# Nanobody mutations against UPF0235 protein ENP65_06530

The target was UPF0235 protein ENP65_06530 from a Dehalococcoidia bacterium.

Target sequence: MGRLKVRVIPGAGRFEIAGWQGDTLRIRVAEPARAGRANAGLVRGLARTLGLPESAVAIRRGHAARIKLVEVTGLDDAELLRRLGGPEHG

Starting nanobody, numbered sequentially along the chain: QVQLVESGGGLVQPGGSLRLSCAASRSISGAIIAGWYRQAPGKERESVASHYQNGGTNYADSVKGRFTISRDNAKNTVYLQMNSLKPEDTAVYYCTTVYYNEPPPSWGQGTQVTVSS

Co-folded model of the target and the binder:
Amino acid sequence: MGRLKVRVIPGAGRFEIAGWQGDTLRIRVAEPARAGRANAGLVRGLARTLGLPESAVAIRRGHAARIKLVEVTGLDDAELLRRLGGPEHG
Amino acid sequence: QVQLVESGGGLVQPGGSLRLSCAASRSISGAIIAGWYRQAPGKERESVASHYQNGGTNYADSVKGRFTISRDNAKNTVYLQMNSLKPEDTAVYYCTTVYYNEPPPSWGQGTQVTVSS
Repeated sequence: MGRLKVRVIPGAGRFEIAGWQGDTLRIRVAEPARAGRANAGLVRGLARTLGLPESAVAIRRGHAARIKLVEVTGLDDAELLRRLGGPEHG
Repeated sequence: QVQLVESGGGLVQPGGSLRLSCAASRSISGAIIAGWYRQAPGKERESVASHYQNGGTNYADSVKGRFTISRDNAKNTVYLQMNSLKPEDTAVYYCTTVYYNEPPPSWGQGTQVTVSS
């Protein structure tokens, strides 16, 4: 199980992985920041980027915050970071 | 699944430059992420540089200011321009891509870069 810190920018024109800032991956989602819409968009977009089912991606912490901790089943930390273009930071 | 072929490695003196190429078997314009990784003997493979579809980039701290990743969508090629090379840059360099709804490709054979006087 891999863990990933993300900063979500809601209400964008489309789902987009915008790159790393430190240990945090910046992600734009099309959905607005209300009624769980941005969270659902984040989960769907990450799952599709990783080639995994949505059930493999879960928000663990920060459901109401811009910075969220996401868990990914089926990938370890190293493989998750490699697929997302992130070196081990620190 | 996309096939990726790395080239452009070689033996170079410290302070020298090399340009690595990664030829893709299909269009890279849709690749959400294109990246370069490296692995030195006895060490873990590490990310070197990443290029995102929006044009954003990310670099390992050890290569910032010296390496530049780019894409040429018309040629289906990802590049890594490596300047001011140091002995610690010696490694096999690999490229990879990420496409929406696809697993990433298997690692290829890579291209050897050796920086030695």

Every structure, gain and loss described here was computed rather than measured.

## Step 1: N101Y

With N101Y in CDR3, predicted binding was weaker than in the starting design, the first parent. N101 had rested against target R48, sharing a backbone-to-backbone hydrogen bond with it. Tyrosine could in principle keep that bond, but the mutant could not be placed reliably, so the cause was unclear.

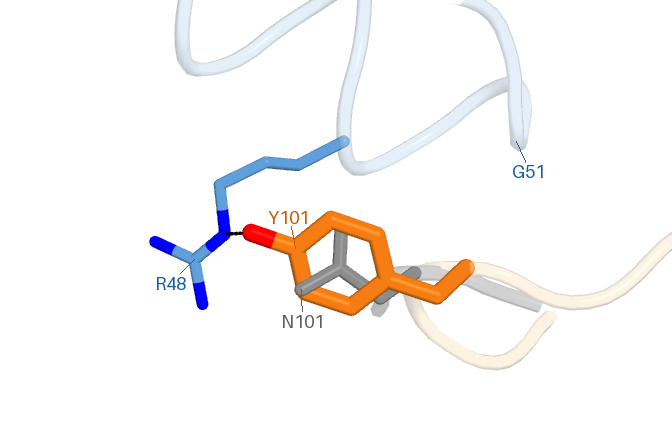
N101Y near target R48 and G51, with the old side chain gray, the new one orange and target residues blue. Throughout, dashed lines are the polar contacts of just the one model drawn; the text goes by what most predictions agree on, which may be fewer bonds.

## Step 2: Y52H

Y52H in CDR2 was predicted to be severely damaging. Y52 had lain against target I17 and G19 while hydrogen bonding to W20 and the backbone of L84 and G85. The mutant's position was uncertain, but histidine, shorter and without a hydroxyl, probably could not bridge these two stretches of the target.

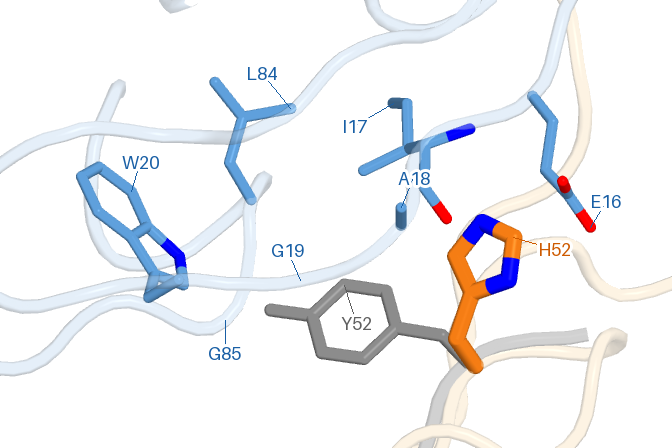
Y52H laid onto the parent's pose, by target I17, G19, W20, L84 and G85.

## Step 3: Y52H + N58K

The CDR2 pair Y52H + N58K was expected to give a much weaker binder. Beyond losing the tyrosine, it replaced N58, which had touched target W20 and hydrogen bonded to the G85 backbone. No dependable complex emerged. Y52H was already costly alone, so lysine's own effect remained unknown, except that it offered no rescue.

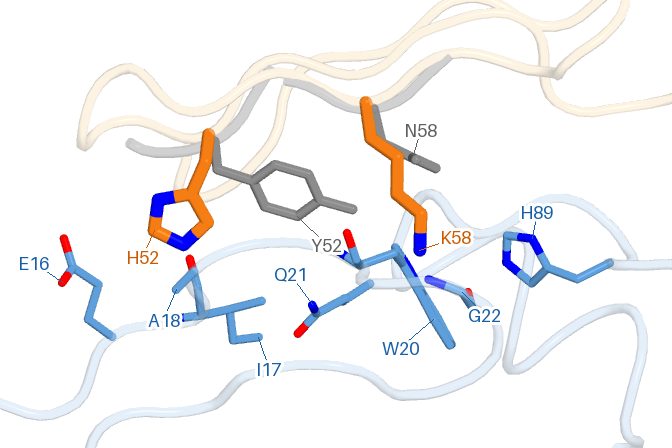
Y52H + N58K laid onto the parent's pose, near target I17, W20 and H89.

## Step 4: A34S + G56S

Predicted affinity was higher with A34S + G56S, and this design became the parent. Position 34 in CDR1 had no consistent target contact before or after. In CDR2, G56 had none either, but S56 hydrogen bonded to the backbone of target A18. Binder N54 also gained packing and a hydrogen bond there, and Y52 settled against target W20.

Small polar side chains suit the exposed backbone of a strand, making G56S the more obvious explanation, but neither mutation was tested alone.

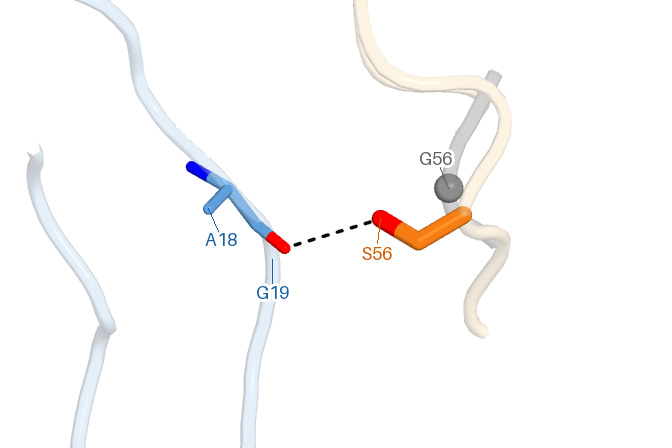
G56S beside target A18 and G19.

## Step 5: N58Q

The CDR2 mutant N58Q was predicted to bind far more weakly. N58 had hydrogen bonded to the backbone of target G85, whereas Q58 only brushed W20 and the G85–P87 loop. Glutamine has the same amide on a longer arm, which suggested that reach mattered as well as chemistry.

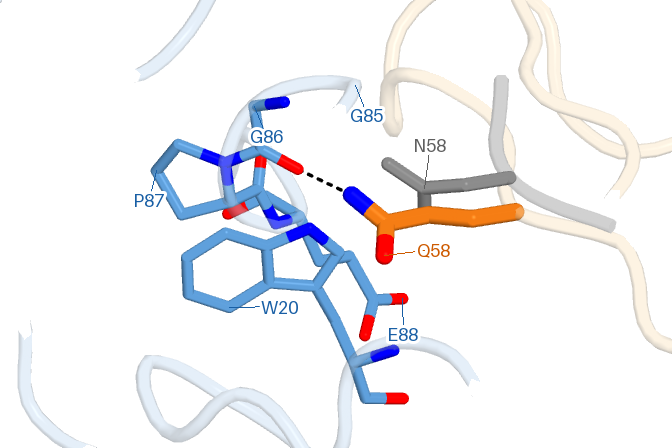
N58Q near target W20, G85, G86 and P87.

## Step 6: I33Q

Predicted binding was much weaker after I33Q in CDR1. I33 had nestled against target I17 and L84, both hydrophobic. The mutant had no trustworthy placement, but a polar amide would plausibly have given up water there without finding good partners in return.

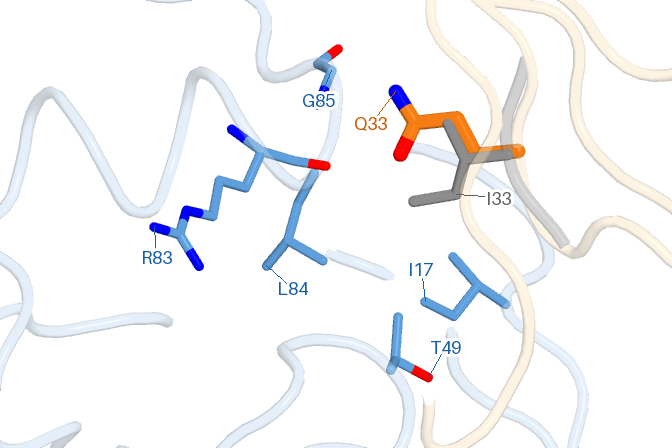
I33Q laid onto the parent's pose, near target I17, T49 and L84.

## Step 7: P104L

P104L in CDR3 lowered predicted affinity. Proline had only grazed target L50, G51 and R83. Leucine packed against R83, but binder Y52 lost its packing on target W20. A closer local contact thus did not improve the whole, perhaps because proline's rigidity had helped shape the loop.

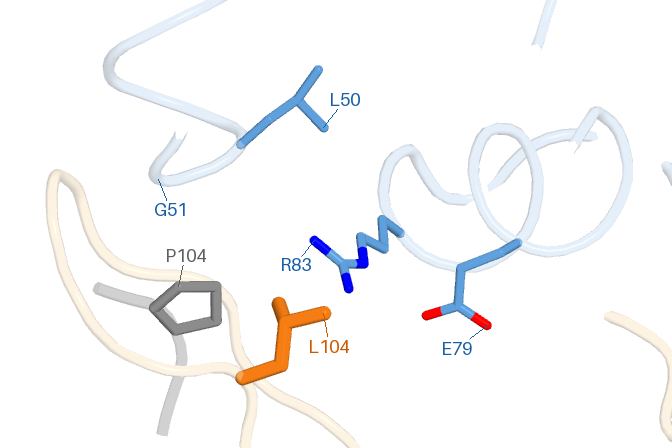
P104L near target L50, G51 and R83.

## Step 8: N58E

N58E was predicted to be highly damaging, and the complex became uncertain. The parent's asparagine had hydrogen bonded to the backbone of target G85. Glutamate is longer and cannot donate a hydrogen bond. Given the result with neutral glutamine, extra length was a plausible problem for both.

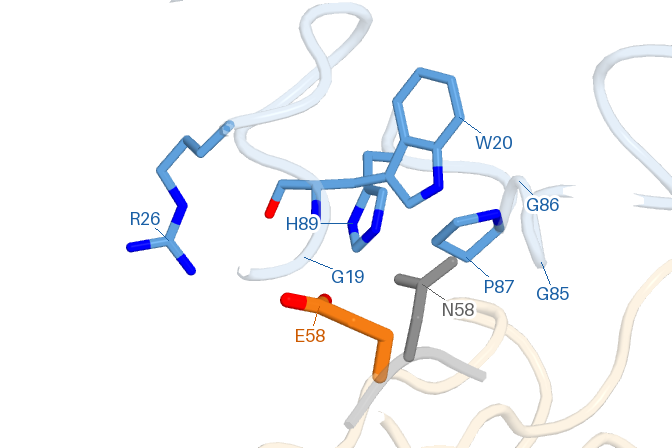
N58E near target W20, R26 and G85.

## Step 9: Y52D + Y100Q

Combining Y52D with Y100Q gave a much lower predicted affinity. Y52 had linked the target's I17–W20 strand to L84 and G85, while Y100 in CDR3 had packed against target F15 and R48 and hydrogen bonded to R48. Both rings were lost together and no reliable structure resulted, so the cost could not be divided between them.

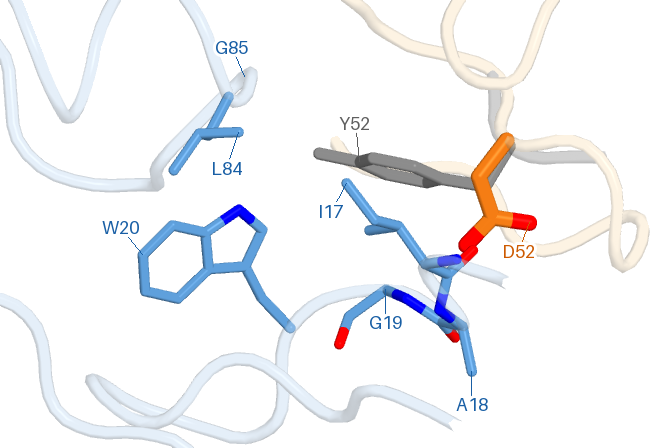
The Y52D mutation of this pair laid onto the parent's pose, by target I17, W20 and G85.

## Step 10: Q53L

Q53L in CDR2 was expected to make a far weaker binder. Q53 had made only glancing contact with target R14, E16 and I17, which did little to explain so large a loss. The mutant's placement was unresolved, though leucine may have been poorly suited to the charged R14 and E16.

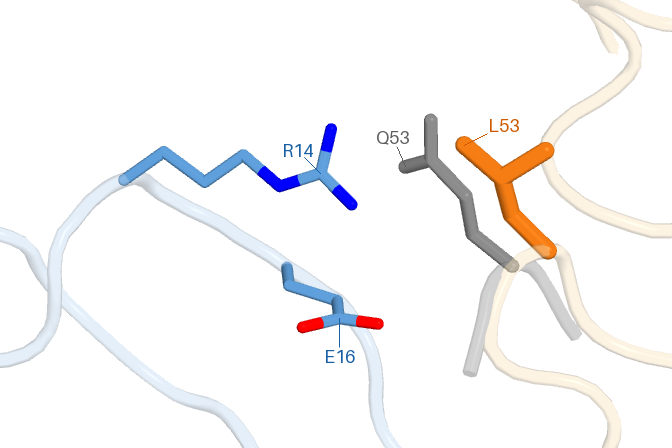
Q53L beside target R14 and E16.

## Step 11: N101Y

N101Y, now on the parent carrying A34S + G56S, was again predicted to bind more weakly. Where N101 had simply packed against target R48, Y101 added hydrogen bonds to it, including a backbone-to-backbone one. Binder I32 and Y100 also gained packing on target T49.

CDR2 shifted, however. Y52 lost its packing on target W20, N54 lost its bond to target A18, and N58 exchanged the backbone of target G85 for that of W20. Those disturbances may have outweighed the gains around CDR3.

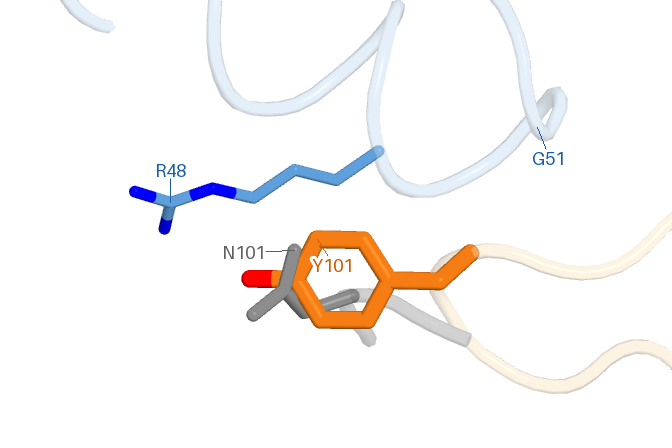
N101Y near target R48 and G51.

## Step 12: Y52F + N101D

For Y52F + N101D, predicted binding was far weaker. Phenylalanine kept the ring that had lain against target I17, G19 and W20 but lacked tyrosine's hydrogen-bonding hydroxyl. Aspartate introduced a negative charge where N101 had touched target R48. With no convincing model of the complex, this step alone could not assign the loss.

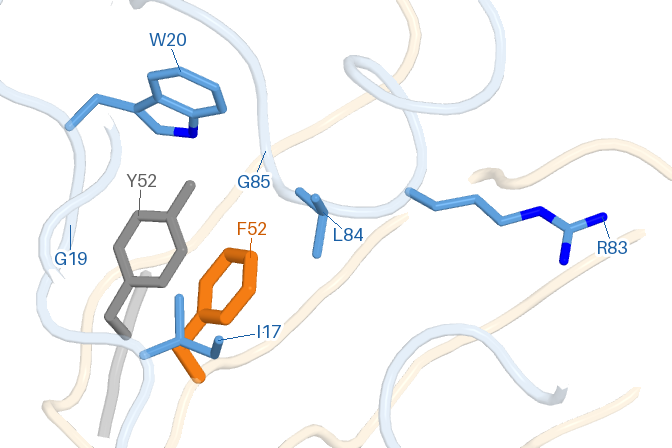
The Y52F mutation of this pair, by target I17, W20, L84 and G85.

## Step 13: Y52D

On its own, Y52D sharply lowered predicted affinity, so it was sufficient for a loss like that in step 9. The binding geometry was uncertain. A short, charged aspartate seemed unlikely to cover target I17, G19 and W20 or to reach the backbone of L84 and G85 as tyrosine had.

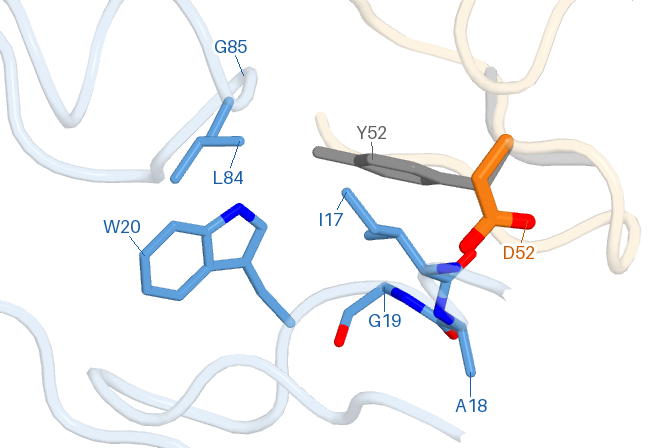
Y52D laid onto the parent's pose, by target I17, W20, L84 and G85.

## Step 14: Y52N + E102D

The Y52N + E102D mutant was expected to be a much weaker binder, and it could not be positioned with confidence. E102 in CDR3 had only skimmed target R48, and aspartate preserved its charge. Asparagine lacked the ring and reach of Y52, making it the likelier cause, although neither mutation was isolated.

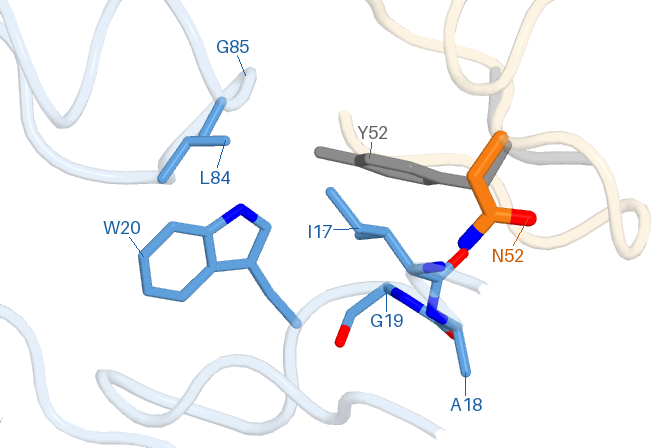
The Y52N mutation of this pair laid onto the parent's pose, by target I17, W20 and G85.

## Step 15: I33L + S56W

Together, I33L + S56W were predicted to be very damaging. Leucine changed the branching of the side chain against target I17 and L84, while tryptophan replaced the small serine bonded to the backbone of target A18. Altered shape or added bulk could have spoiled the fit, but the uncertain model did not distinguish them.

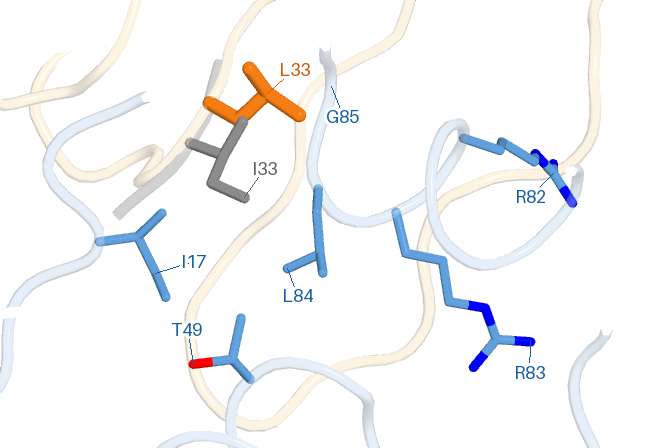
The I33L mutation of this pair, near target I17, T49 and L84.

## Step 16: I32F + Y52K

Predicted affinity was far lower for I32F + Y52K. I32 in CDR1 and Y52 had both rested on target I17. One became a bulkier ring and the other a flexible, charged chain, leaving no well-defined complex. Earlier losses at position 52 cast suspicion on lysine, while I32F remained untested alone.

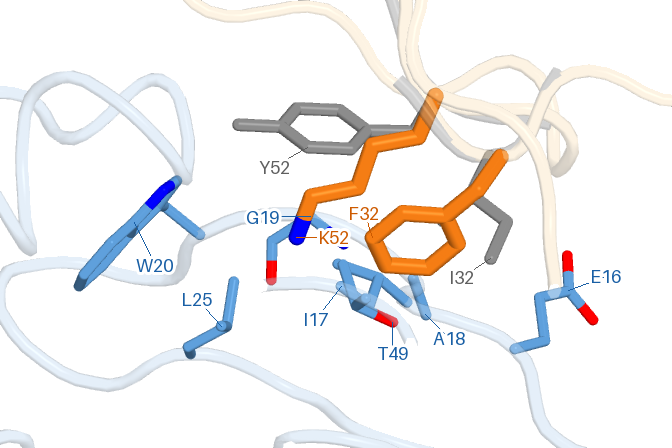
I32F + Y52K laid onto the parent's pose, near target I17, W20 and T49.

## Step 17: S50L + N101Y

S50L + N101Y made predicted binding much weaker. S50 in CDR2 had lain just within reach of target G85, and N101 against target R48. The loss exceeded that from N101Y alone on this parent, suggesting that leucine added a penalty. Crowding near G85 was possible, but the mutant's placement was too uncertain to show it.

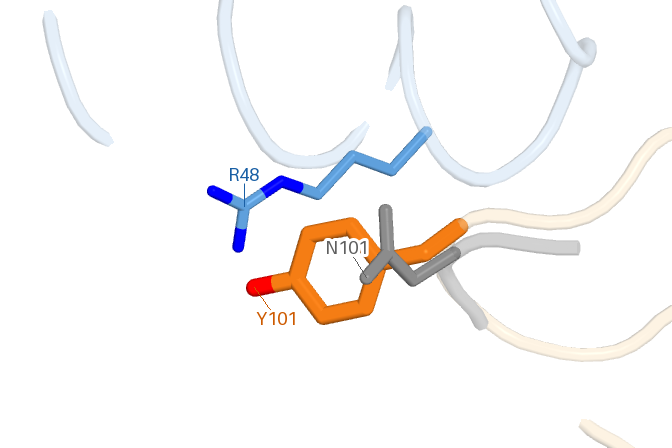
The N101Y mutation of this pair laid onto the parent's pose, beside target R48.

## Step 18: N101D

N101D alone was predicted to be advantageous and was carried into the next parent. D101 touched target R48 only lightly, less than N101 had. Binder Y100 now hydrogen bonded to R48 through its backbone instead of as before, and P104 packed against target G51.

No salt bridge appeared, so the gain may have come from looser attraction to the arginine or a better-seated loop. The result also pointed to Y52F, and its missing hydroxyl, as the problem in step 12.

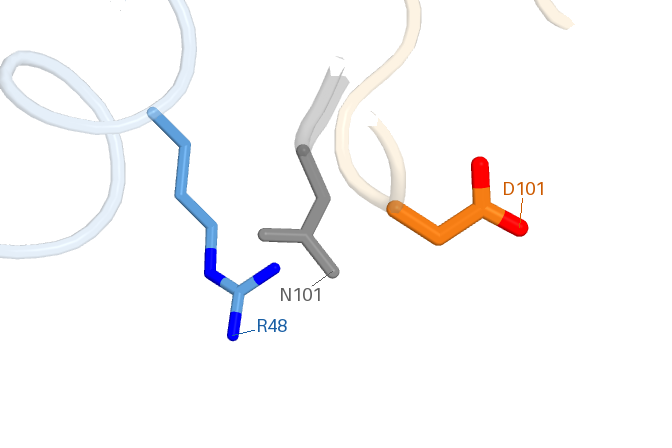
N101D beside target R48.

## Step 19: N54G

With N54G in CDR2, the nanobody was predicted to bind more tightly, and the mutation was kept. N54 had packed against target A18 and hydrogen bonded to its backbone. G54 gave up both and bonded to target E16 through its own backbone. Glycine's flexibility may have let the loop fit the strand better. The gain came despite binder framework E46 approaching the similarly charged target E88.

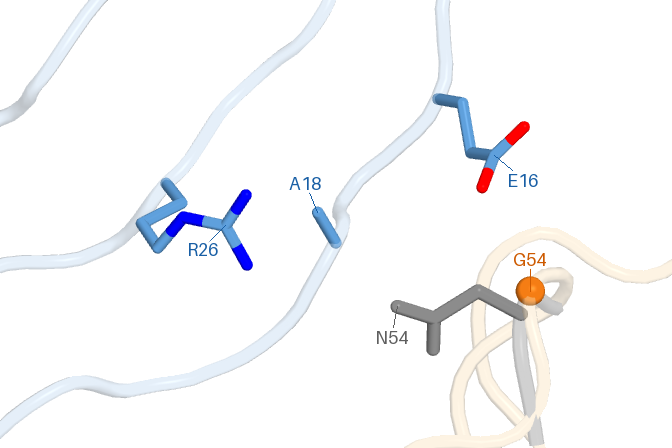
N54G near target E16, A18 and R26.

## The resulting design

The best design carried A34S + G56S + N101D + N54G. It was expected to be a much stronger binder than the start, with a confidently modelled interface.

Final sequence: QVQLVESGGGLVQPGGSLRLSCAASRSISGAIISGWYRQAPGKERESVASHYQGGSTNYADSVKGRFTISRDNAKNTVYLQMNSLKPEDTAVYYCTTVYYDEPPPSWGQGTQVTVSS

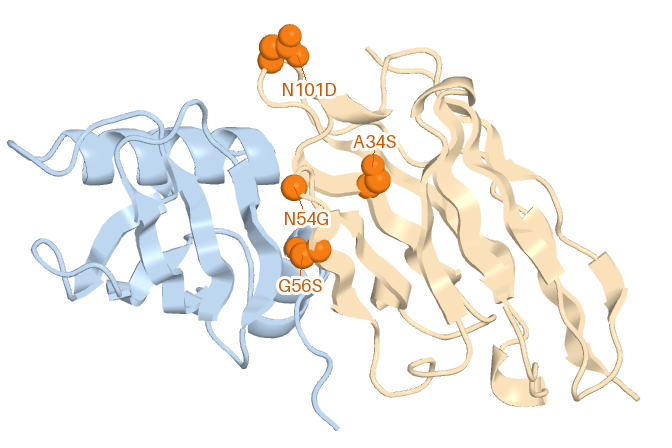
The whole final complex, with the target pale blue, the binder pale orange and the mutated side chains as orange spheres.

## What the predictions favored

The predictions favored tyrosine at binder position 52, packing on target I17, G19 and W20 and hydrogen bonding to W20 and the backbone of L84 and G85. Every design that replaced it had far weaker predicted binding. They also favored hydrophobic I33 against target I17 and L84, and the short amide of N58 at target G85.

Along the target's R14–A18 stretch, the preferred binder residues were polar or small: Q53 bonding to R14, G54 to E16 and S56, introduced alongside S34, to A18. Near target R48, aspartate was preferred at position 101, and proline was preferred to leucine at 104. Binder I32 and Y100 covered target F15, V98 met target T49 and framework Y37 bonded to the backbone of target R82, though none was mutated alone.

The predictions argued against a polar residue at 33, leucine at 53, longer side chains at 58 and tyrosine at 101. Added contacts near CDR3 did not pay off when they came with losses in CDR2.